Side-chain changes in a minibinder against a Bacteroidales CHC2 zinc finger

The target was a CHC2 zinc finger protein from Bacteroidales, taken as a sequence that may cover only one domain. Its binding site combined a helical surface with a neighbouring β-strand and the loops around them.

Target sequence: MNIEQSKKLSIIDFLDKENVTLKKKKGNAYWYLSPFRDEKTASFKVSKKENLWYDYAIKEGGDLVELVKRMYNKHSVSDALAYLASKNITTVDKAIETAIAAKEYTTTKMNDVKLLPLSNHSLLSYFSSRRIDITIGRMYCREIHYKVEQKHYYGIAFGNLSDGNEVRNPYFKGCIGHKDITLLAHTFNEWQSGCLVFEGFMDFLAYMTLVKQQDRWFVVESPCDYMILNSVANLKRALQYLDRYTHIHCFLDNDQAGCKTVESISNVFEYRVTDESFRYADYKDVNDYLMRKKRTASE

Starting minibinder: MKYRFRFRFGDKEYEVEFPDDLTPDEMVLTEFETEDGRKLEVTVNKEKDGSLVVMVQENEPGRMVHMFFILN

The predicted pose of the binder on its target:
Amino acid sequence: MNIEQSKKLSIIDFLDKENVTLKKKKGNAYWYLSPFRDEKTASFKVSKKENLWYDYAIKEGGDLVELVKRMYNKHSVSDALAYLASKNITTVDKAIETAIAAKEYTTTKMNDVKLLPLSNHSLLSYFSSRRIDITIGRMYCREIHYKVEQKHYYGIAFGNLSDGNEVRNPYFKGCIGHKDITLLAHTFNEWQSGCLVFEGFMDFLAYMTLVKQQDRWFVVESPCDYMILNSVANLKRALQYLDRYTHIHCFLDNDQAGCKTVESISNVFEYRVTDESFRYADYKDVNDYLMRKKRTASE
Amino acid sequence: MKYRFRFRFGDKEYEVEFPDDLTPDEMVLTEFETEDGRKLEVTVNKEKDGSLVVMVQENEPGRMVHMFFILN
Repeated sequence: MNIEQSKKLSIIDFLDKENVTLKKKKGNAYWYLSPFRDEKTASFKVSKKENLWYDYAIKEGGDLVELVKRMYNKHSVSDALAYLASKNITTVDKAIETAIAAKEYTTTKMNDVKLLPLSNHSLLSYFSSRRIDITIGRMYCREIHYKVEQKHYYGIAFGNLSDGNEVRNPYFKGCIGHKDITLLAHTFNEWQSGCLVFEGFMDFLAYMTLVKQQDRWFVVESPCDYMILNSVANLKRALQYLDRYTHIHCFLDNDQAGCKTVESISNVFEYRVTDESFRYADYKDVNDYLMRKKRTASE
Repeated sequence: MKYRFRFRFGDKEYEVEFPDDLTPDEMVLTEFETEDGRKLEVTVNKEKDGSLVVMVQENEPGRMVHMFFILN
């Protein structure tokens, strides 16, 4: 969990789970007996709308991280974030609450996480085996190293908007840190009018390999931003970001799950959506197209 | 000798210099800060065919910007 993620966690839900006594609700204001002392008159206010607290007896206030630091004598932001990560606290963003609230991180099994420039020969060979251009792979990905119960692991890491990493090696795929979409803005306007949508980062890297090969018949010629869902669980969050684009180009898998995802996006944005899967009709996905690995009838 | 690479970021144009004696698969990174305080990285890789691949990046939580160029 990072600082931005912690700002989305409800102070009201946190105080309820910590058994702090709510005395009064008045519009947007929630009045508690202060968690810092014994008192009989509520002097601790939480603004539901702003997700901030203020203690009128000590004339101090802050966000949830500052509240945790004061309640439990945490001297670092990292210690406060670790405490918050151990709780199931509801987010204040109702539009994404269901999808993100299910993404609680478990930090007790992983430690010593390190991100390095991607240079490990086995990981680069994995890219080559998938026909991913090594320059593309090294520019978009990092090398992640971590421990689980004293065993060392490593993989290709692809960053997301919430400081989490999608991790891949020949034997594993998953996320370390907070799960989220990846959204890559293109150049000096932070948003283009168009966006390409990929299911996973290997298909994105395959697309960028084709861009580098100058495959004019495959790639979208207009400048676009790039969205990588990383998981179908992120679809609701993806829809919020997609609303800003007048053109949405789907490069999803040619299977039932991919088709349902295109339908879901098309149901919201209608004629703004182009299903680009015709460009790789004989292939399951963009990476299989790059690999020249045609799908069979059973795929 | 040095290669000079110019690019636009916002309303400003920036120039980055790289050695002209890069070897194939040698990747060089240059860091700088824009006038409005945004931190950018420019990565250059020399390809086996002698072309240059250039990426300009900004990677911040909640904001990721990537610009990609092929120079022949």

The binder had 72 residues, so all higher residue numbers belong to the target, and lower ones to the binder unless stated otherwise. At the start, its third to fifth strands faced target T135, R138, M139 and Y140, while its sixth strand paired with the target backbone at A185. A script chose each mutant's changes and applied them to the best design so far, the incumbent. All structures and outcomes were predicted by computation, and none was checked by experiment.

The first mutant combined E47Q, M64R and I70L. E47 had formed a salt bridge with K212 and a hydrogen bond to T135, M64 had rested against residues including L161 and L184, and I70 had touched K212. The mutant ranked far worse and could not be placed reliably on the target. Losing the salt bridge or bringing a charge beside two leucines could have been responsible.

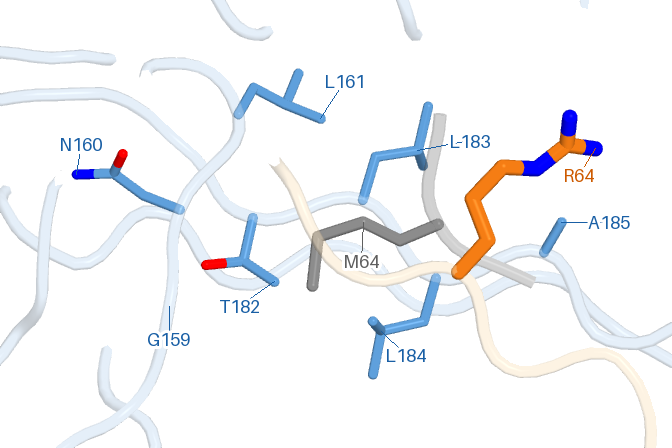
M64R is shown near target L161, T182 and L184, with the old side chain gray, the new one orange and target residues blue. Here and below, any dashes link polar atoms that lie close in one sampled model; the description keeps to bonds found in a majority of the models.

The second carried F9L, M67V and F68N. F9 had grazed F188, M67 had lain against T187, and F68 had contacted I136, M208 and K212. This was a far poorer predicted binder, with no dependable binding position. Polar asparagine probably suited the largely hydrophobic surroundings of F68 badly, although that change was not tested alone.

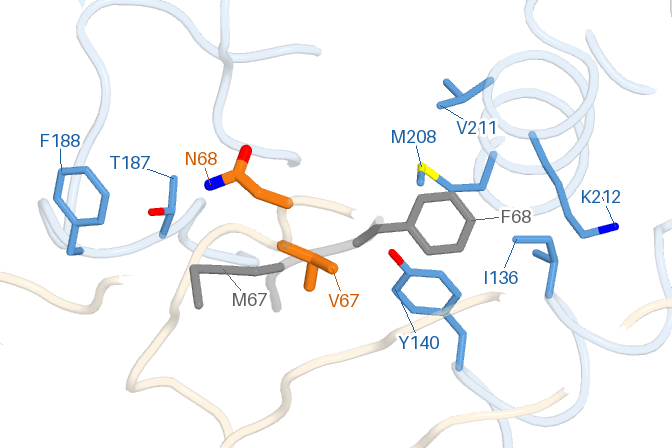
F68N and M67V are overlaid on the earlier pose, near target I136, T187, M208 and K212.

M64G and H66W altered two sixth-strand residues whose backbones bonded to A185. Both side chains had touched L184, and H66 had also met Y140. Predicted binding was much weaker, and the arrangement of the complex was uncertain. Glycine may have removed packing and loosened the strand, or tryptophan may have been too bulky.

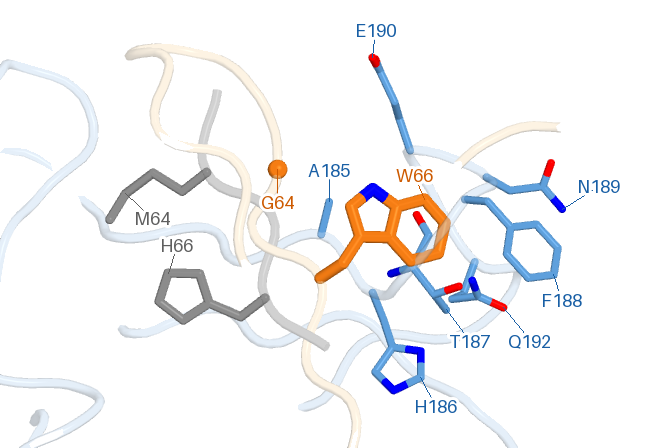
H66W and M64G are laid onto the earlier pose, beside target A185, H186, T187 and F188.

Next came V44W, at a fourth-strand residue that had only brushed M139, and I70D, at the residue lying against K212. The pair ranked far worse and gave no reliable complex. An acid near a lysine thus did not ensure a gain, perhaps because aspartate favors strands poorly or because the added tryptophan did not fit.

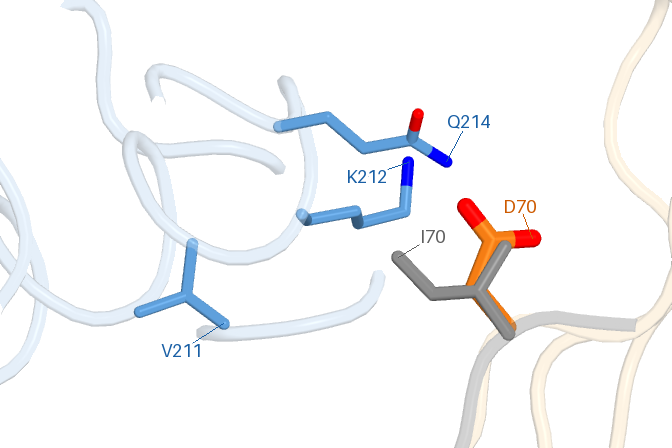
I70D is superimposed on the earlier pose, near target V211, K212 and Q214.

The fifth mutant paired V44W with M27Q, replacing a third-strand methionine that had rested on R138 and M139. It ranked worse, and its placement was doubtful. Glutamine may have covered this surface less well than a nonpolar residue, but the tryptophan was an equally possible cause.

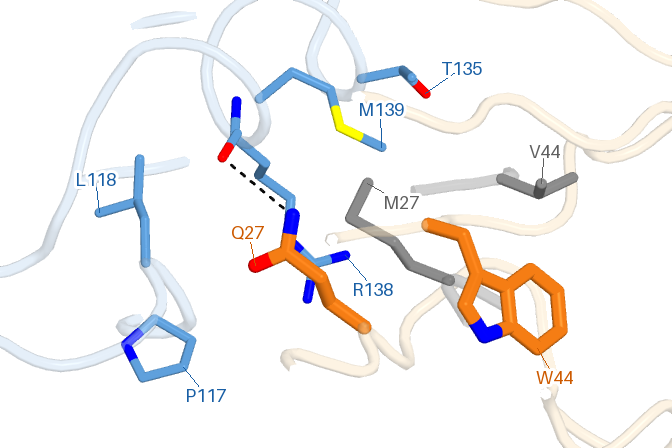
M27Q and V44W appear with target P117, T135, R138 and M139.

In the mutant bearing R38K, M55I and Q57L, the main contact residue was M55, which had reached from the fifth strand to M139 and Y140. Q57 had just skimmed M139, and R38 had no regular partner. The design was predicted to bind far more weakly, without a well-defined complex. Branched isoleucine may have lacked the reach and flexibility of methionine.

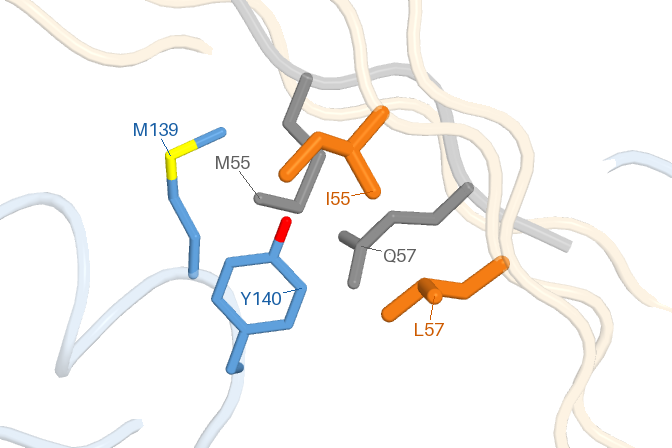
M55I and Q57L are shown beside target M139 and Y140.

F9N, M27Q and M55A then replaced the phenylalanine near F188 and both methionines that had touched M139. A far poorer predicted binder resulted, again with no trustworthy placement. Less nonpolar cover over M139 was a plausible reason, though F9N might also have disturbed the binder's fold.

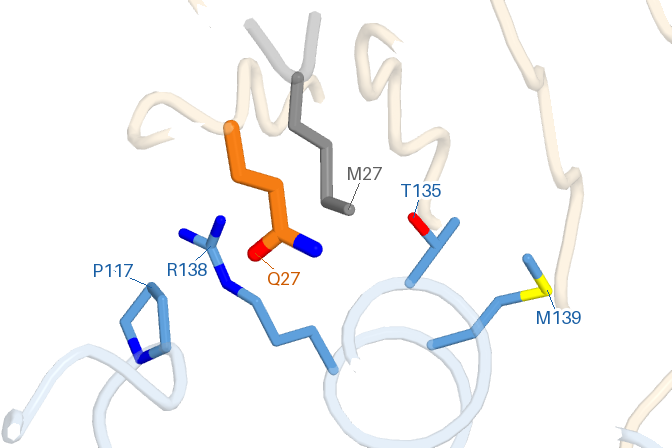
M27Q is shown with target P117, T135, R138 and M139.

The eighth mutant introduced L29I in the third strand and N59K in the fifth, where neither original residue had made consistent contact with the target. It ranked better and replaced the starting design as the incumbent. The new side chains also lacked lasting contacts. Elsewhere, E47 gained packing against T135 and G62 lost a backbone hydrogen bond to L161, which did not clearly explain the improvement.

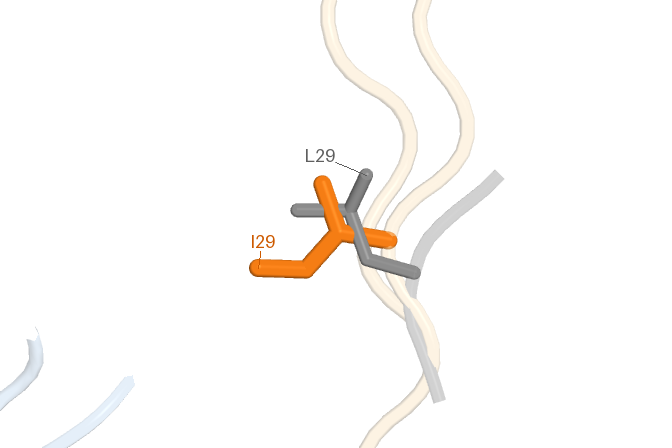
L29I is shown with no target residue near enough to draw.

N45I, E60L and M64I followed. N45, in the fourth strand, had hydrogen-bonded to T135, E60 had no steady partner, and M64 had touched L161, T182 and L184. The mutant was predicted to bind more tightly, and all three changes were kept. The binder shifted, with I45 lying across T135, R138 and M139, and I64 staying against L161 and L184 while adding a backbone hydrogen bond to L183. I29 now reached P117 and R142, and T43 hydrogen-bonded to R142, although some packing against K212 and D163 disappeared. Broader nonpolar contact and longer strand pairing probably outweighed the losses, but no single change could be credited.

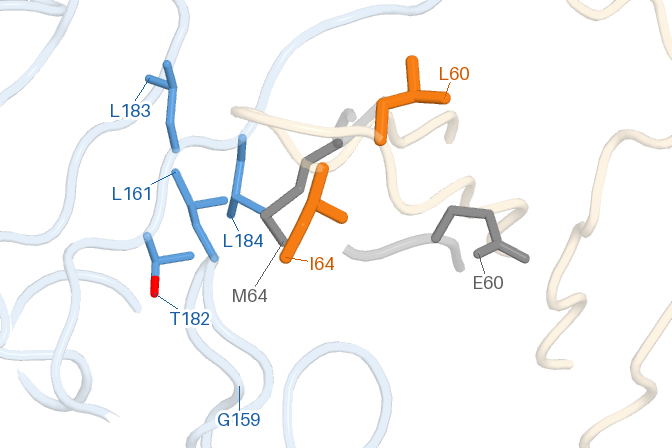
M64I and E60L appear with target L161, T182, L183 and L184.

The tenth mutant carried D25G and V53A. D25, in the third strand, had bonded to R138 through its backbone, and V53, in the fifth, had pressed against T135 and M139. This better predicted binder became the incumbent. G25 preserved the hydrogen bond, which needed no side chain, while A53 made only slight contact with T135 and M139. F68 exchanged Y140 for I136. Smaller residues may have let the sheet settle more comfortably, though the contacts left the cause unclear.

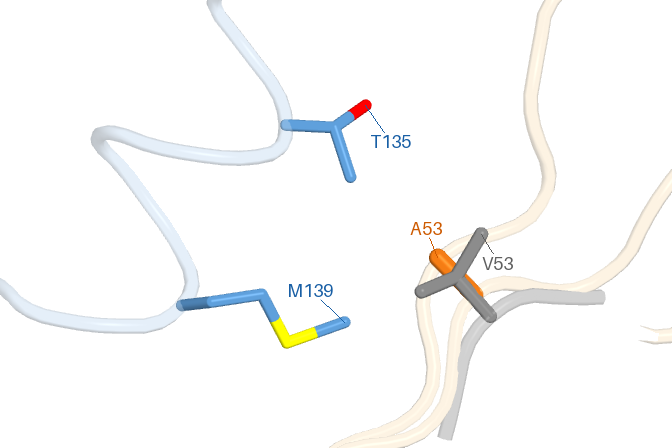
V53A is shown facing target T135 and M139.

M27I and H66Y were tried next. M27 now lay against P117 and R138, while H66 hydrogen-bonded to Y140 and also touched L184, A185 and Y226. The ranking was about the same, so the incumbent stayed. I27 kept the partners of methionine. Y66 lost Y140 and Y226 but met H186 and retained the backbone bond to A185, suggesting that another ring could serve while the strands remained paired.

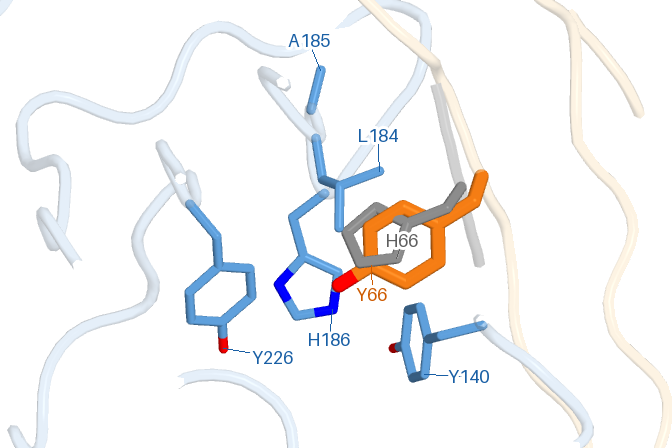
H66Y is shown among target Y140, L184, A185, H186 and Y226.

The twelfth mutant combined the reversion I29L, at a residue touching P117 and R142, with R38K, at one lacking stable contact. Predicted binding was essentially unchanged, and neither change was kept. L29 held on to R142 but not P117, so the latter contact seemed dispensable here.

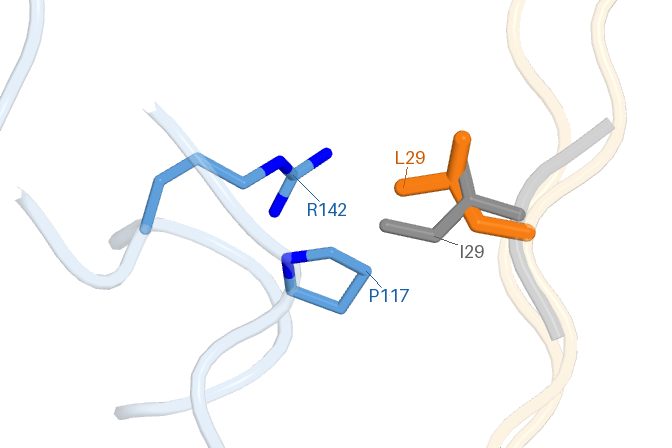
I29L appears beside target P117 and R142.

H66Y returned together with F68I, replacing the histidine bonded to Y140 and the phenylalanine resting on I136 and M139. This mutant ranked about level with the incumbent and was set aside. Y66 touched Y140 without the hydrogen bond and added a backbone bond to T187, while I68 also met Y140. Position 68 apparently did not require a ring, at least when it stayed hydrophobic alongside Y66.

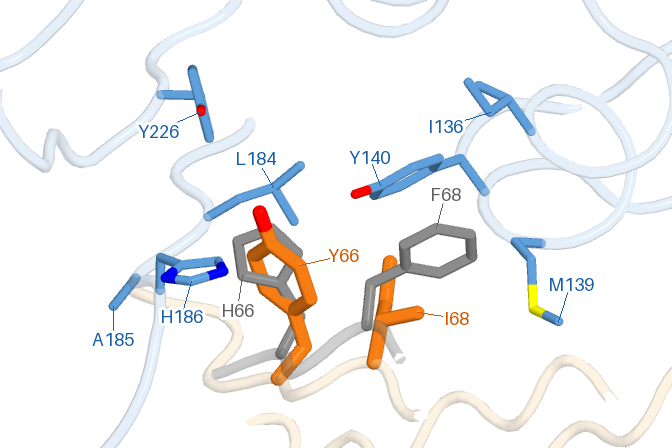
H66Y and F68I are shown with target I136, M139, Y140 and H186.

L22M and T23K, in a binder loop, and L52Y, in the fifth strand, all affected residues without persistent target contacts. The result was a comparable predicted binder, which left the incumbent in place. The replacements did not engage the target either, probably explaining why they mattered little.

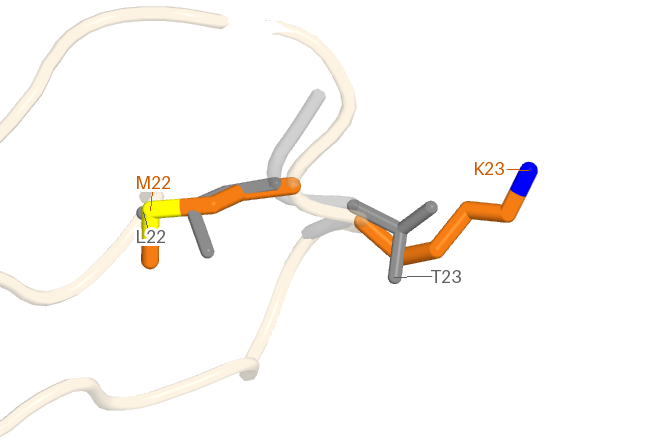
L22M and T23K are shown without target residues, none being close enough.

The fifteenth mutant combined D11N, M27W and A53I. D11 had sat in a loop with no regular partner, M27 had contacted P117 and R138, and A53 had lightly touched T135 and M139. It ranked far worse and was discarded. In a shifted complex, W27 met L116 and P117 instead of R138, and I53 pressed on T135 and M139. Despite new contacts elsewhere, G25 lost its bond to R138, I29 left R142, and T43 left M139. Extra bulk at position 27, position 53 or both probably displaced the sheet.

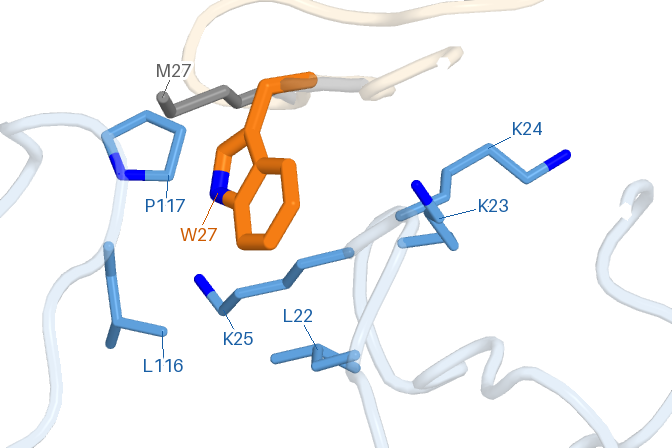
M27W is shown with the old binder laid onto the new pose, near the target's L116, P117 and L22 to K25.

D11G and M27I changed the same loop residue and the same methionine over P117 and R138. Predicted affinity hardly moved, and the incumbent was retained. Isoleucine again reached both partners, consistent with a moderately sized nonpolar residue being sufficient.

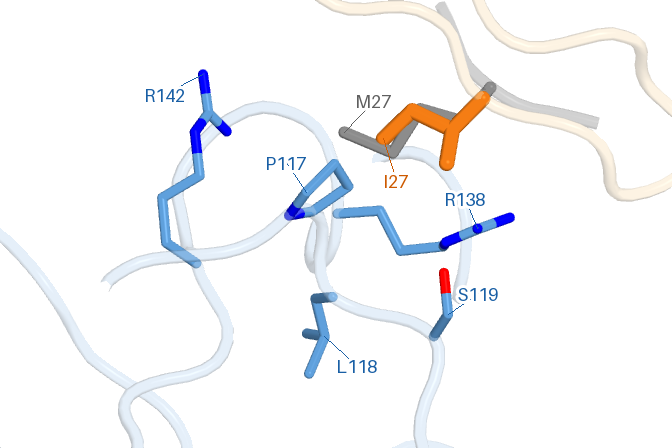
M27I appears near target P117, L118, R138 and R142.

M27I was also combined with V44I and V54I. Unlike M27, neither valine had contributed much contact: V44 had none that persisted, and V54 only grazed M139. The mutant ranked much like the incumbent and was not adopted. I27 kept P117 and R138, and the other two isoleucines found no new partners, so their extra carbon probably added little.

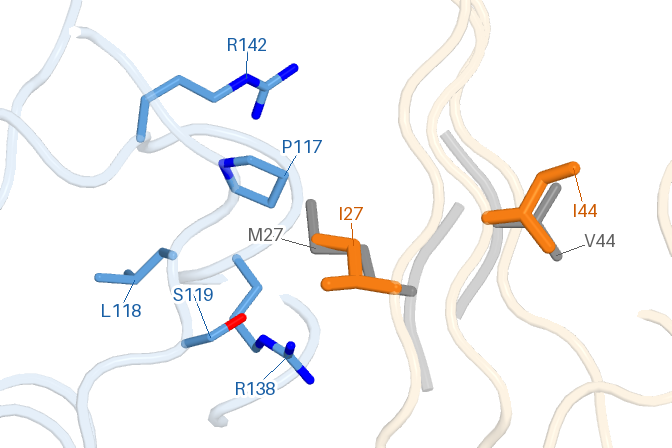
M27I and V44I are shown with target P117, S119, R138 and R142.

The best design overall was the tenth mutant, which carried D25G, L29I, N45I, V53A, N59K, E60L and M64I. It ranked far better than the starting design, and its interface was predicted with confidence.

Final sequence: MKYRFRFRFGDKEYEVEFPDDLTPGEMVITEFETEDGRKLEVTVIKEKDGSLAVMVQEKLPGRIVHMFFILN

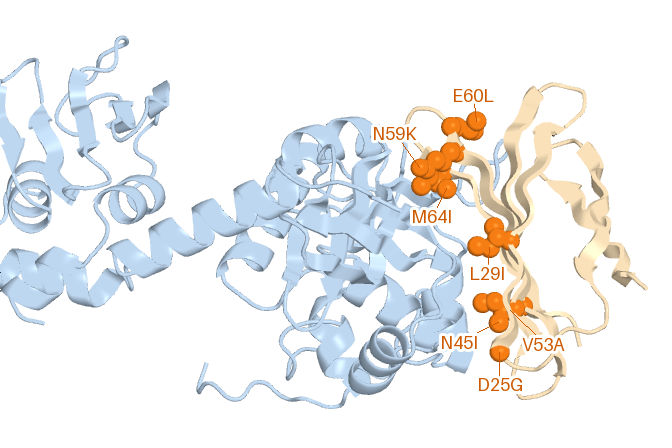
The final complex is shown with the target pale blue, the binder pale orange and the side chains that differ from the start as orange spheres.

The predictions favored a binder that paired one strand with target L183 and A185 and supported that pairing with side-chain packing. This meant a hydrophobic residue such as isoleucine at 64 against L161 and L184, histidine or tyrosine at 66, and a hydrophobic residue at 68. Over the target helix, they favored isoleucine at 45, methionine at 55 and methionine or isoleucine at 27, with small residues at 25 and 53 preferred as a pair. Polar contacts bordered this patch, from E41 and T43 to R142 and from E47 to T135 and K212, although their separate value was not tested.

The changes to avoid were less certain, because each came in combination with others. The poorer predicted binders included those with arginine or glycine at 64, tryptophan at 27, 44 or 66, polar replacements at 27, 68 or 70, shorter side chains at 55, and isoleucine at 53. Overall, the models favored intact strand pairing and moderately sized nonpolar side chains over added bulk.